Client: The target is a tail assembly chaperone from Streptomycetaceae: MGYTNPYVLLQFPEVGDDVSVLMRNPQLMPPEALVPEDVPTDEKGEPLNSGDAMQASYKLIASLIVAWKVYEAFGSTDALDVDPDADPAEIFARLEGGTQERIGKVSAENVGRLPAVVLKRIMKEIEGVANPQ

The starting binder is: SLSTKERIKFYLGAIFTVKEKELGELIDLLEKVRDGKEKVSNEEIVERVIKVLELYGNRDASVAEKWLQVYLNSDTPKGVEKAIQLLELFEKSQ

Folding the sequences together gives this model.
């Protein structure tokens, strides 16, 4: 018998019944494997560049995701004429009629495209190893 | 040196700390410009918009960037107000 929970399934009923992320369970990993790699640091180990730290974090997160079913928040932008008088509230509504496209490939680039609610939830699982309470 | 736990927290924290700080500062800048409390060229504002929205890199950010440039290129106080409104809607959706 091995561990009963080698993976974590994250579900997001607040945004969609079919939105989910399957990831490796960070609680079963050595903490050192959860530190993003290849980031220049100062003497204390803090990243010299916050943007590099962000990109390295996307790579780490992508390495933990086994599969996902996630979507672009809005449809294509290509179909709309630009009108400087448009009401800001109507801009996102005008895109609502298009199909939301799945984000298929798990990669560091595509982790950066996730809606914040999804990304923050993944980060919370990883950070739980660092903050056990 | 930082513990492993502290490094995990710092690296992951950068994802939203960087984005939220830059977006908040951009909104604050536009509010000052709207209110006549800051004089910044339109070109500089547009460059700042592009840089901040590139940090998000998602479809929402691409939409916001397109329309913010439209509003800001009008070079009017009304355009600046609409840009603030759009950024606030973007921020809320994130």
């Amino acid at each position: 018998m091995g561990y009963t929970n080698p993976y974590v399934l994250l579900q997001f009923p607040e945004v969609g019944d079919d939105v989910s992320v399957l990831m490796r369970n960070p609680q079963l990993m050595p903490p050192e494997a959860l530190v993003p790699e290849d980031v220049p640091t100062d003497e204390k180990g803090e990243p010299l560049n916050s943007g590099d730290a962000m990109q390295a974090s996307y790579k780490l997160i992508a390495s933990l995701i086994v599969a996902w079913k996630v979507y672009e928040a809005f449809g294509s932008t290509d179909a709309l004429d630009v009108d400087p008088d448009a009401d800001p509230a109507e801009i996102f509504a005008r895109l609502e009629g298009g199909t939301q496209e799945r984000i298929g490939k798990v990669s560091a680039e595509n982790v950066g495209r996730l809606p914040a609610v999804v990304l923050k939830r993944i980060m919370k699982e990883i950070e739980g190893v660092a903050n056990p309470q | 040196s930082l513990s492993t736990k502290e490094r995990i927290k710092f690296y992951l924290g950068a994802i939203f700390t960087v984005k939220e700080k830059e977006l908040g500062e951009l909104i604050d800048l536009l509010e000052k410009v709207r209110d006549g409390k800051e004089k910044v060229s339109n070109e500089e504002i547009v460059e700042r918009v592009i840089k901040v929205l590139e940090l998000y890199g998602n479809r929402d950010a691409s939409v916001a960037e397109k329309w913010l440039q439209v509003y800001l290129n009008s070079d009017t106080p009304k355009g600046v107000e609409k840009a603030i409104q759009l950024l606030e809607l973007f921020e809320k959706s994130q």

Consultant: All structures and effects of sequence changes here are inferred from predictions, not measured.

Client: What does S1T do at the binder's N-terminus?

Consultant: The prediction is essentially unchanged. Serine grazes target K44 and threonine grazes target E43 and K44, so neither seems to contribute much. The starting design remains the incumbent.

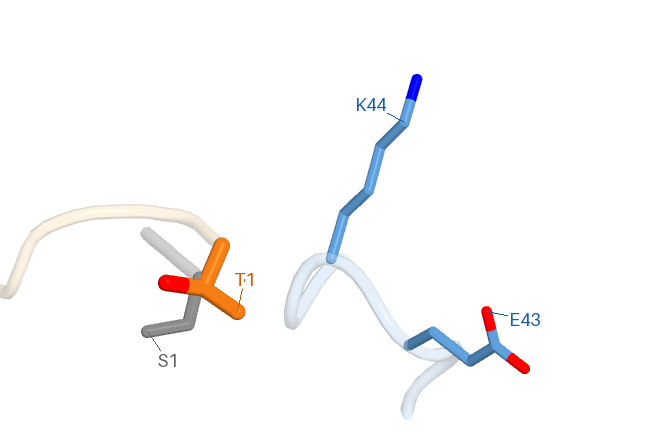
S1T beside target E43 and K44, with the old side chain gray, the new one orange and target residues blue. In every panel, a dashed line is a polar contact in that particular model; the description keeps to bonds found in a majority of the models.

Client: And F16E, in helix 1?

Consultant: That is a large predicted loss. The phenylalanine rests against target A116, L119, K120 and M123, whereas the mutant cannot be placed reliably. This mostly nonpolar patch probably cannot compensate a carboxylate for losing its water.

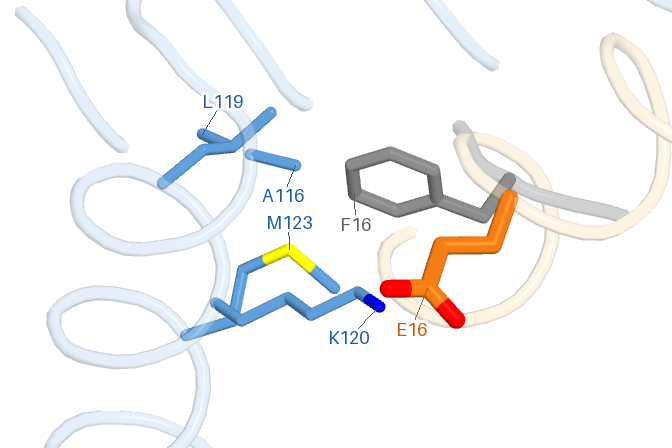
F16E with target A116, L119, K120 and M123.

Client: What about W67R, in helix 3?

Consultant: It comes out about level and is not kept. Tryptophan lies against target V82, D83, A86 and I91. Arginine instead forms salt bridges with target D78 and D81, hydrogen-bonds to the T77 backbone and touches L80. This target loop apparently accepts either chemistry.

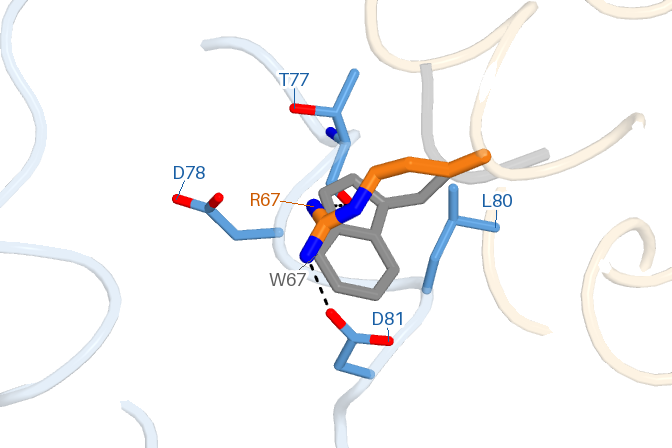
W67R with target T77, D78, L80 and D81, the old binder overlaid on the new pose.

Client: How does E20K/K66I fare?

Consultant: It falls behind in the prediction, with no dependable binding geometry. Binder E20, in helix 1, has no steady partner, while K66, in helix 3, hydrogen-bonds to target T77. An isoleucine side chain cannot make that bond, but either substitution could be responsible.

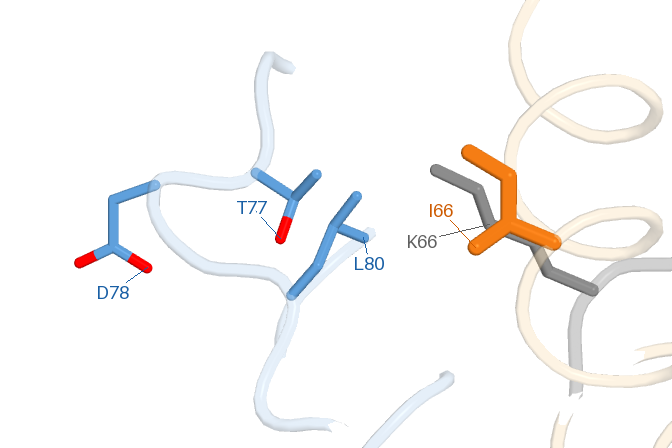
K66I with target T77, D78 and L80.

Client: And I15D, in helix 1?

Consultant: The predicted loss is large. Isoleucine nestles against target M54, S57 and Y58, and with aspartate the binder's placement becomes uncertain. Putting a short, charged side chain into a nonpolar contact is the likely cost.

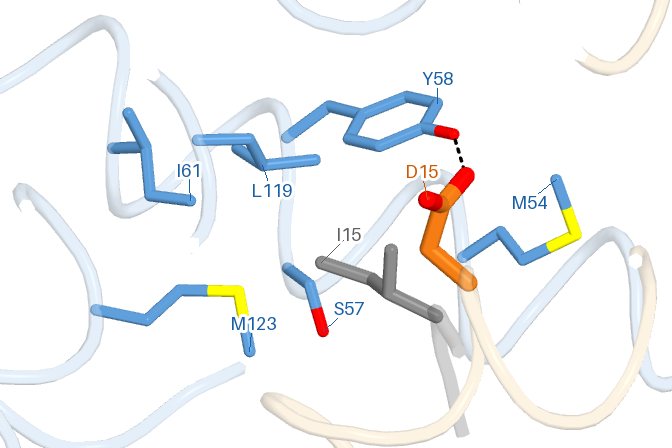
I15D with target residues including M54, S57 and Y58.

Client: What happens with R7L/A14R, in the same helix?

Consultant: It gives a predicted loss and no well-defined complex. In the incumbent, R7 leans on target V35 and A14 on target A53. Arginine may be too bulky for the alanine's space, though the pair does not isolate that effect.

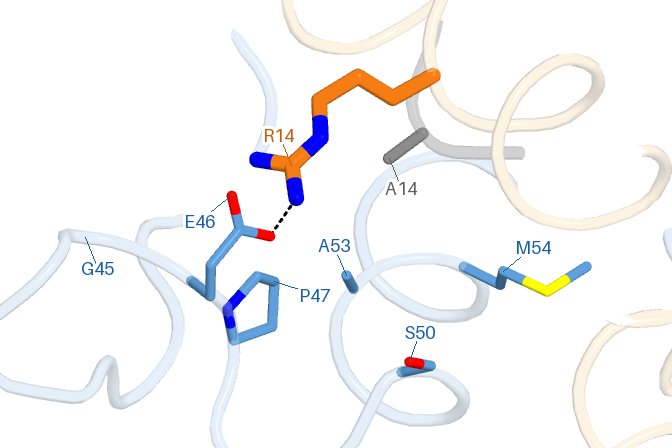
A14R with target residues including P47, S50 and A53.

Client: And K82F/Q85V, in helix 4?

Consultant: This mutant comes out behind in the prediction. Both original residues touch target P88, and binder K82 hydrogen-bonds to the target D85 backbone. Phenylalanine keeps the P88 contact and both replacements reach target F92, but the hydrogen bond disappears. The added nonpolar contact may not repay that.

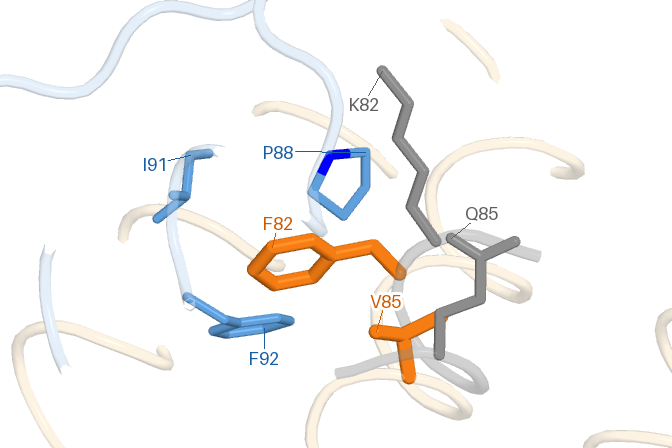
K82F/Q85V with target P88, I91 and F92, the old binder overlaid on the new pose.

Client: What of Y11R/I15T, in helix 1?

Consultant: The prediction puts it far behind, without a trustworthy pose. Binder Y11 sits against target P36, V39 and P47, and I15 against target M54, S57 and Y58. Both sites become more polar, which plausibly undermines the helix's nonpolar face.

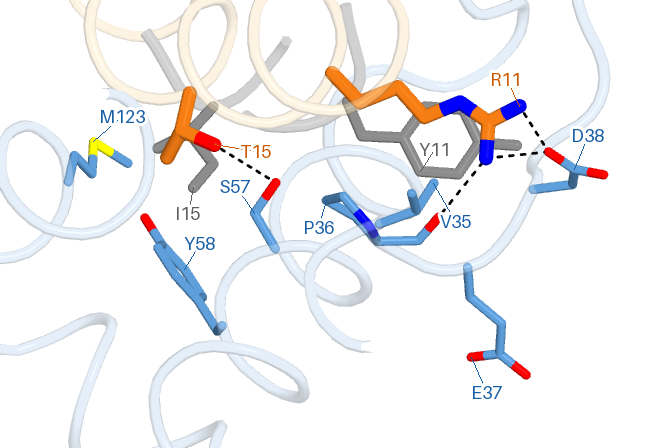
Y11R/I15T with target residues including P36, S57 and Y58.

Client: And L2I/F16K?

Consultant: It is a predicted loss, and the complex is poorly defined. Binder L2, in the N-terminal loop, touches target E46 and shares a backbone hydrogen bond with target K44. Given F16E, I suspect the ring's removal from target L119 and M123, but L2I may contribute.

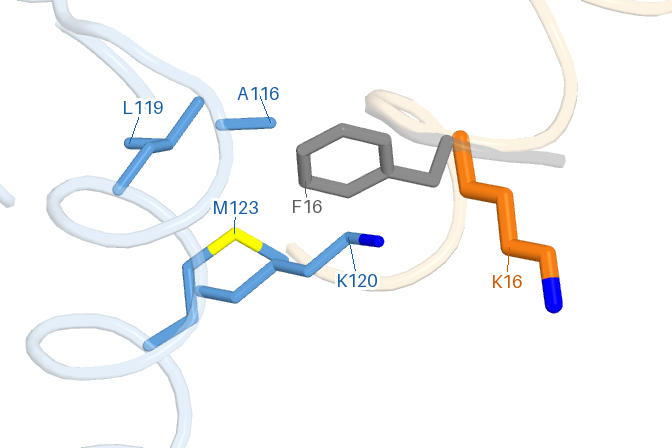
F16K with target A116, L119, K120 and M123.

Client: How about K5M, in helix 1?

Consultant: There is no appreciable predicted change, so the incumbent stays. Lysine touches target A130, and methionine adds target P31 and V129. Some helix 3 contacts vanish meanwhile, perhaps offsetting the additions.

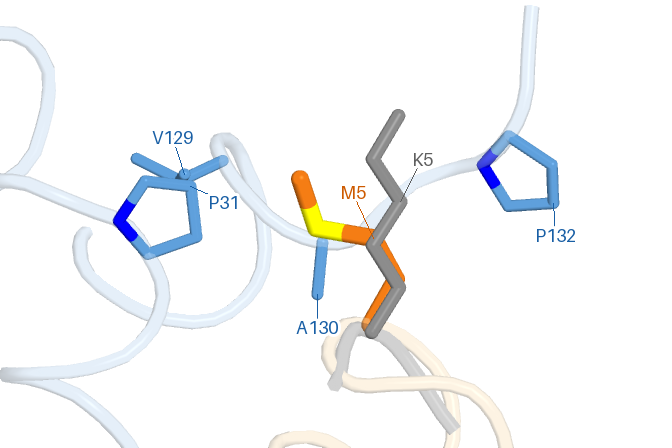
K5M with target P31, V129, A130 and P132.

Client: And Y11D/Y71T?

Consultant: That comes out behind in the prediction, with no reliable placement. Besides removing binder Y11's ring, it shortens Y71 in helix 3, which meets target P84, P88 and I91 and hydrogen-bonds to the A86 backbone. Aromatic rings stack well on prolines, so either removal could matter.

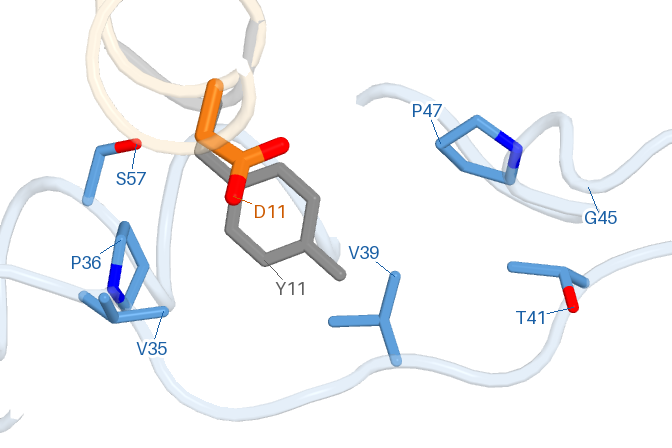
Y11D with target residues including P36, V39 and P47.

Client: What does L2E/W67Y do?

Consultant: It roughly ties in the prediction and is not carried forward. Glutamate loses the leucine's contacts with target K44 and E46. Tyrosine covers much of the tryptophan's site, including target V82 and I91, and hydrogen-bonds to the A86 backbone. Both positions appear fairly tolerant.

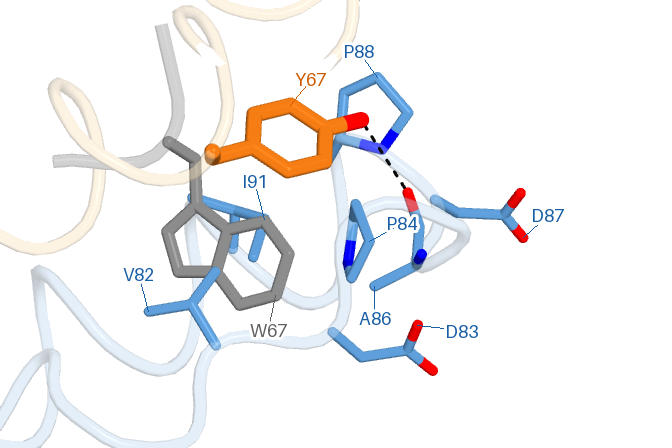
W67Y with target residues including V82, A86 and I91, the old binder overlaid on the new pose.

Client: And E20Y, in helix 1?

Consultant: The result is a predicted loss, with an uncertain pose. Binder E20 has no consistent target contact, so the contacts do not explain this.

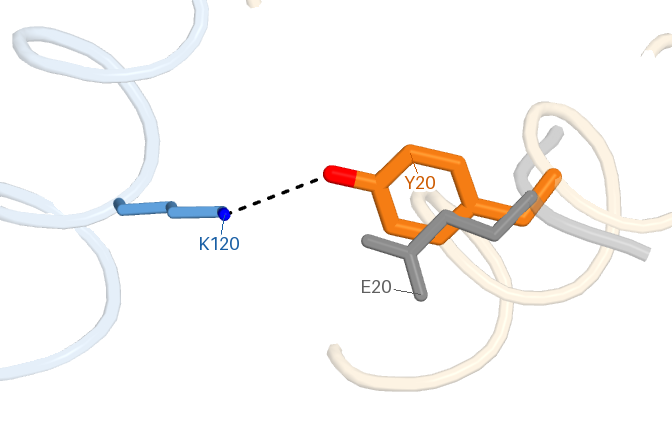
E20Y with target K120.

Client: What about N58V, in the loop after helix 2?

Consultant: It brings a large predicted gain and becomes the incumbent. Asparagine only skims target R113, whereas valine settles against target F74. Nearby, binder R59 gains a salt bridge with target E72, though it also nears the like-charged R113, and binder L55 meets target M54. Valine plausibly suits the aromatic surface and helps position the loop.

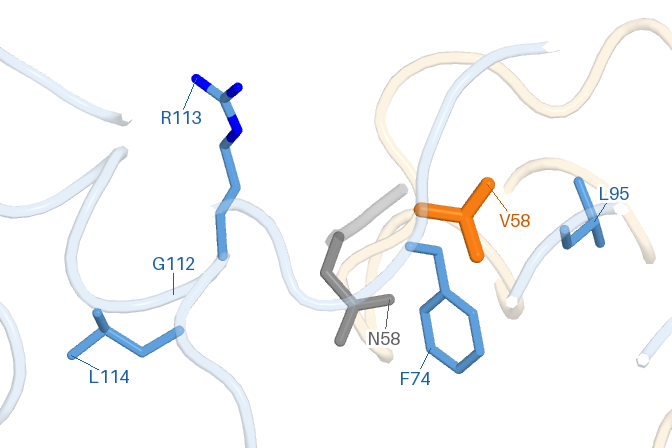
N58V with target residues including F74, L95 and R113.

Client: On that background, how does F10I/V70S do?

Consultant: It comes out ahead in the prediction, and both substitutions are kept. In helix 1, isoleucine retains the phenylalanine's contact with target P47 but drops E46. In helix 3, serine only brushes target P84, where valine packs. Binder K82 gains a salt bridge with target D87, but the local contacts offer no clear explanation.

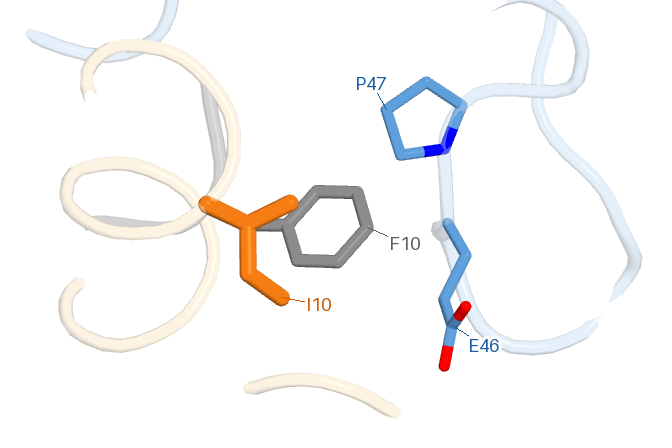
F10I with target E46 and P47.

Client: And V18E/Y71V?

Consultant: That is a predicted gain, making this mutant the incumbent. Glutamate in helix 1 keeps the valine's contacts with target S50 and M54, adding hydrogen bonds to S50 and the G51 backbone. A carboxylate often suits such a helix start. In helix 3, valine nearly lets go of target P84, which the tyrosine rests on. The new bonds may explain the gain, but neither substitution is isolated.

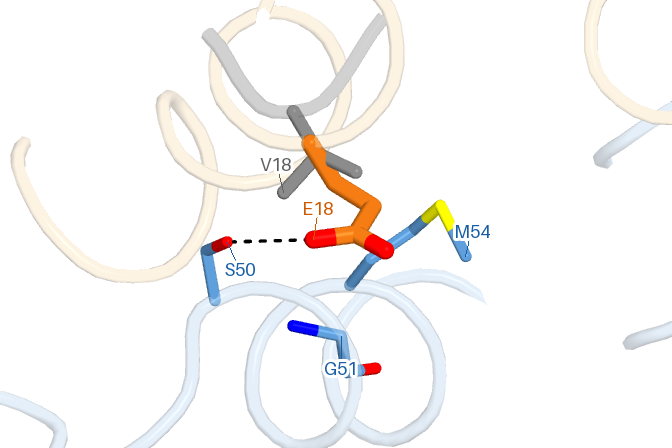
V18E with target S50, G51 and M54.

Client: What follows from T4H/Y11F, in helix 1?

Consultant: The prediction places it behind. Histidine keeps the threonine's contacts with target P31 and E32 and adds V35. Phenylalanine still meets target P36, V39 and P47, but loses the tyrosine's hydrogen bond to the G45 backbone, and binder L2 detaches from target K44 and E46. The missing hydroxyl is a plausible cause, although T4H could share the blame.

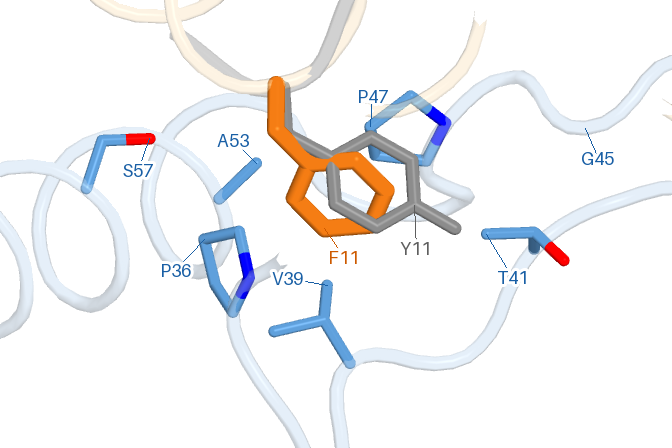
Y11F with target residues including P36, G45 and P47.

Client: And E38I/V58N, both in loops?

Consultant: This is a large predicted loss. Binder position 38 has no steady target contact with either residue, and the restored asparagine touches target F74 just as valine does, so contacts alone do not account for it. The earlier single substitution points to losing valine, without excluding an effect of E38I.

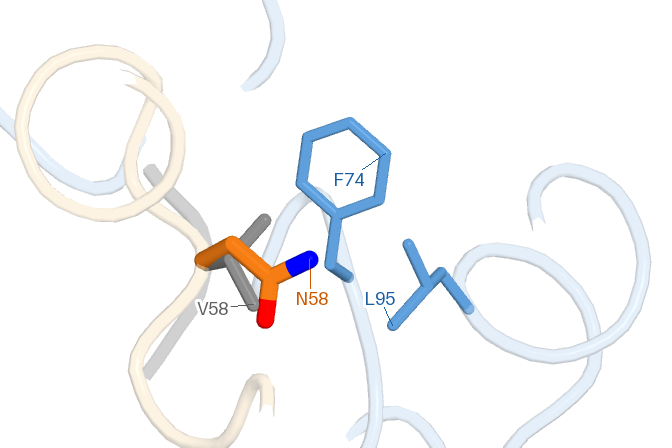
V58N with target F74 and L95.

Client: Which design ranks highest overall?

Consultant: The incumbent carrying F10I/V18E/N58V/V70S/Y71V, which comes out far ahead of the start and has a confidently predicted interface: SLSTKERIKIYLGAIFTEKEKELGELIDLLEKVRDGKEKVSNEEIVERVIKVLELYGVRDASVAEKWLQSVLNSDTPKGVEKAIQLLELFEKSQ

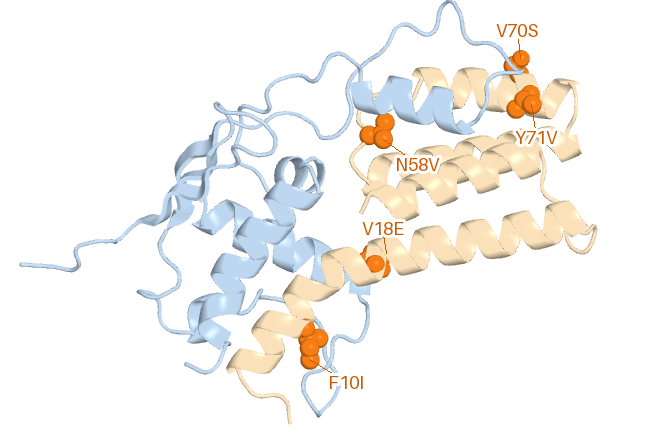
The final complex, with the target pale blue, the binder pale orange and the side chains of F10I/V18E/N58V/V70S/Y71V as orange spheres.

Client: What does this target want from a binder?

Consultant: The predictions favor a largely nonpolar face on helix 1: tyrosine at 11 against target P36, V39 and P47, hydrogen-bonding to G45; isoleucine at 15 against target M54 and Y58; and phenylalanine at 16 against target L119 and M123. They also favor valine over asparagine at binder position 58, beside target F74, the one gain traceable to a single substitution.

On paired evidence, they favor glutamate at binder position 18 for target S50 and G51, a small residue at 14, and lysine at 82 for the target backbone around D85. Binder L86, L89 and F90 supply nonpolar cover for target F92. Helix 3 appears more permissive, accepting tryptophan, tyrosine or arginine at 67 and smaller residues at 70 and 71 in the final design.

Above all, the predictions argue against charge at binder positions 11, 15 and 16. Be wary of replacing binder E20 too, since both mutants that alter it fall behind, and do not assume that extra nonpolar contact brings a predicted gain.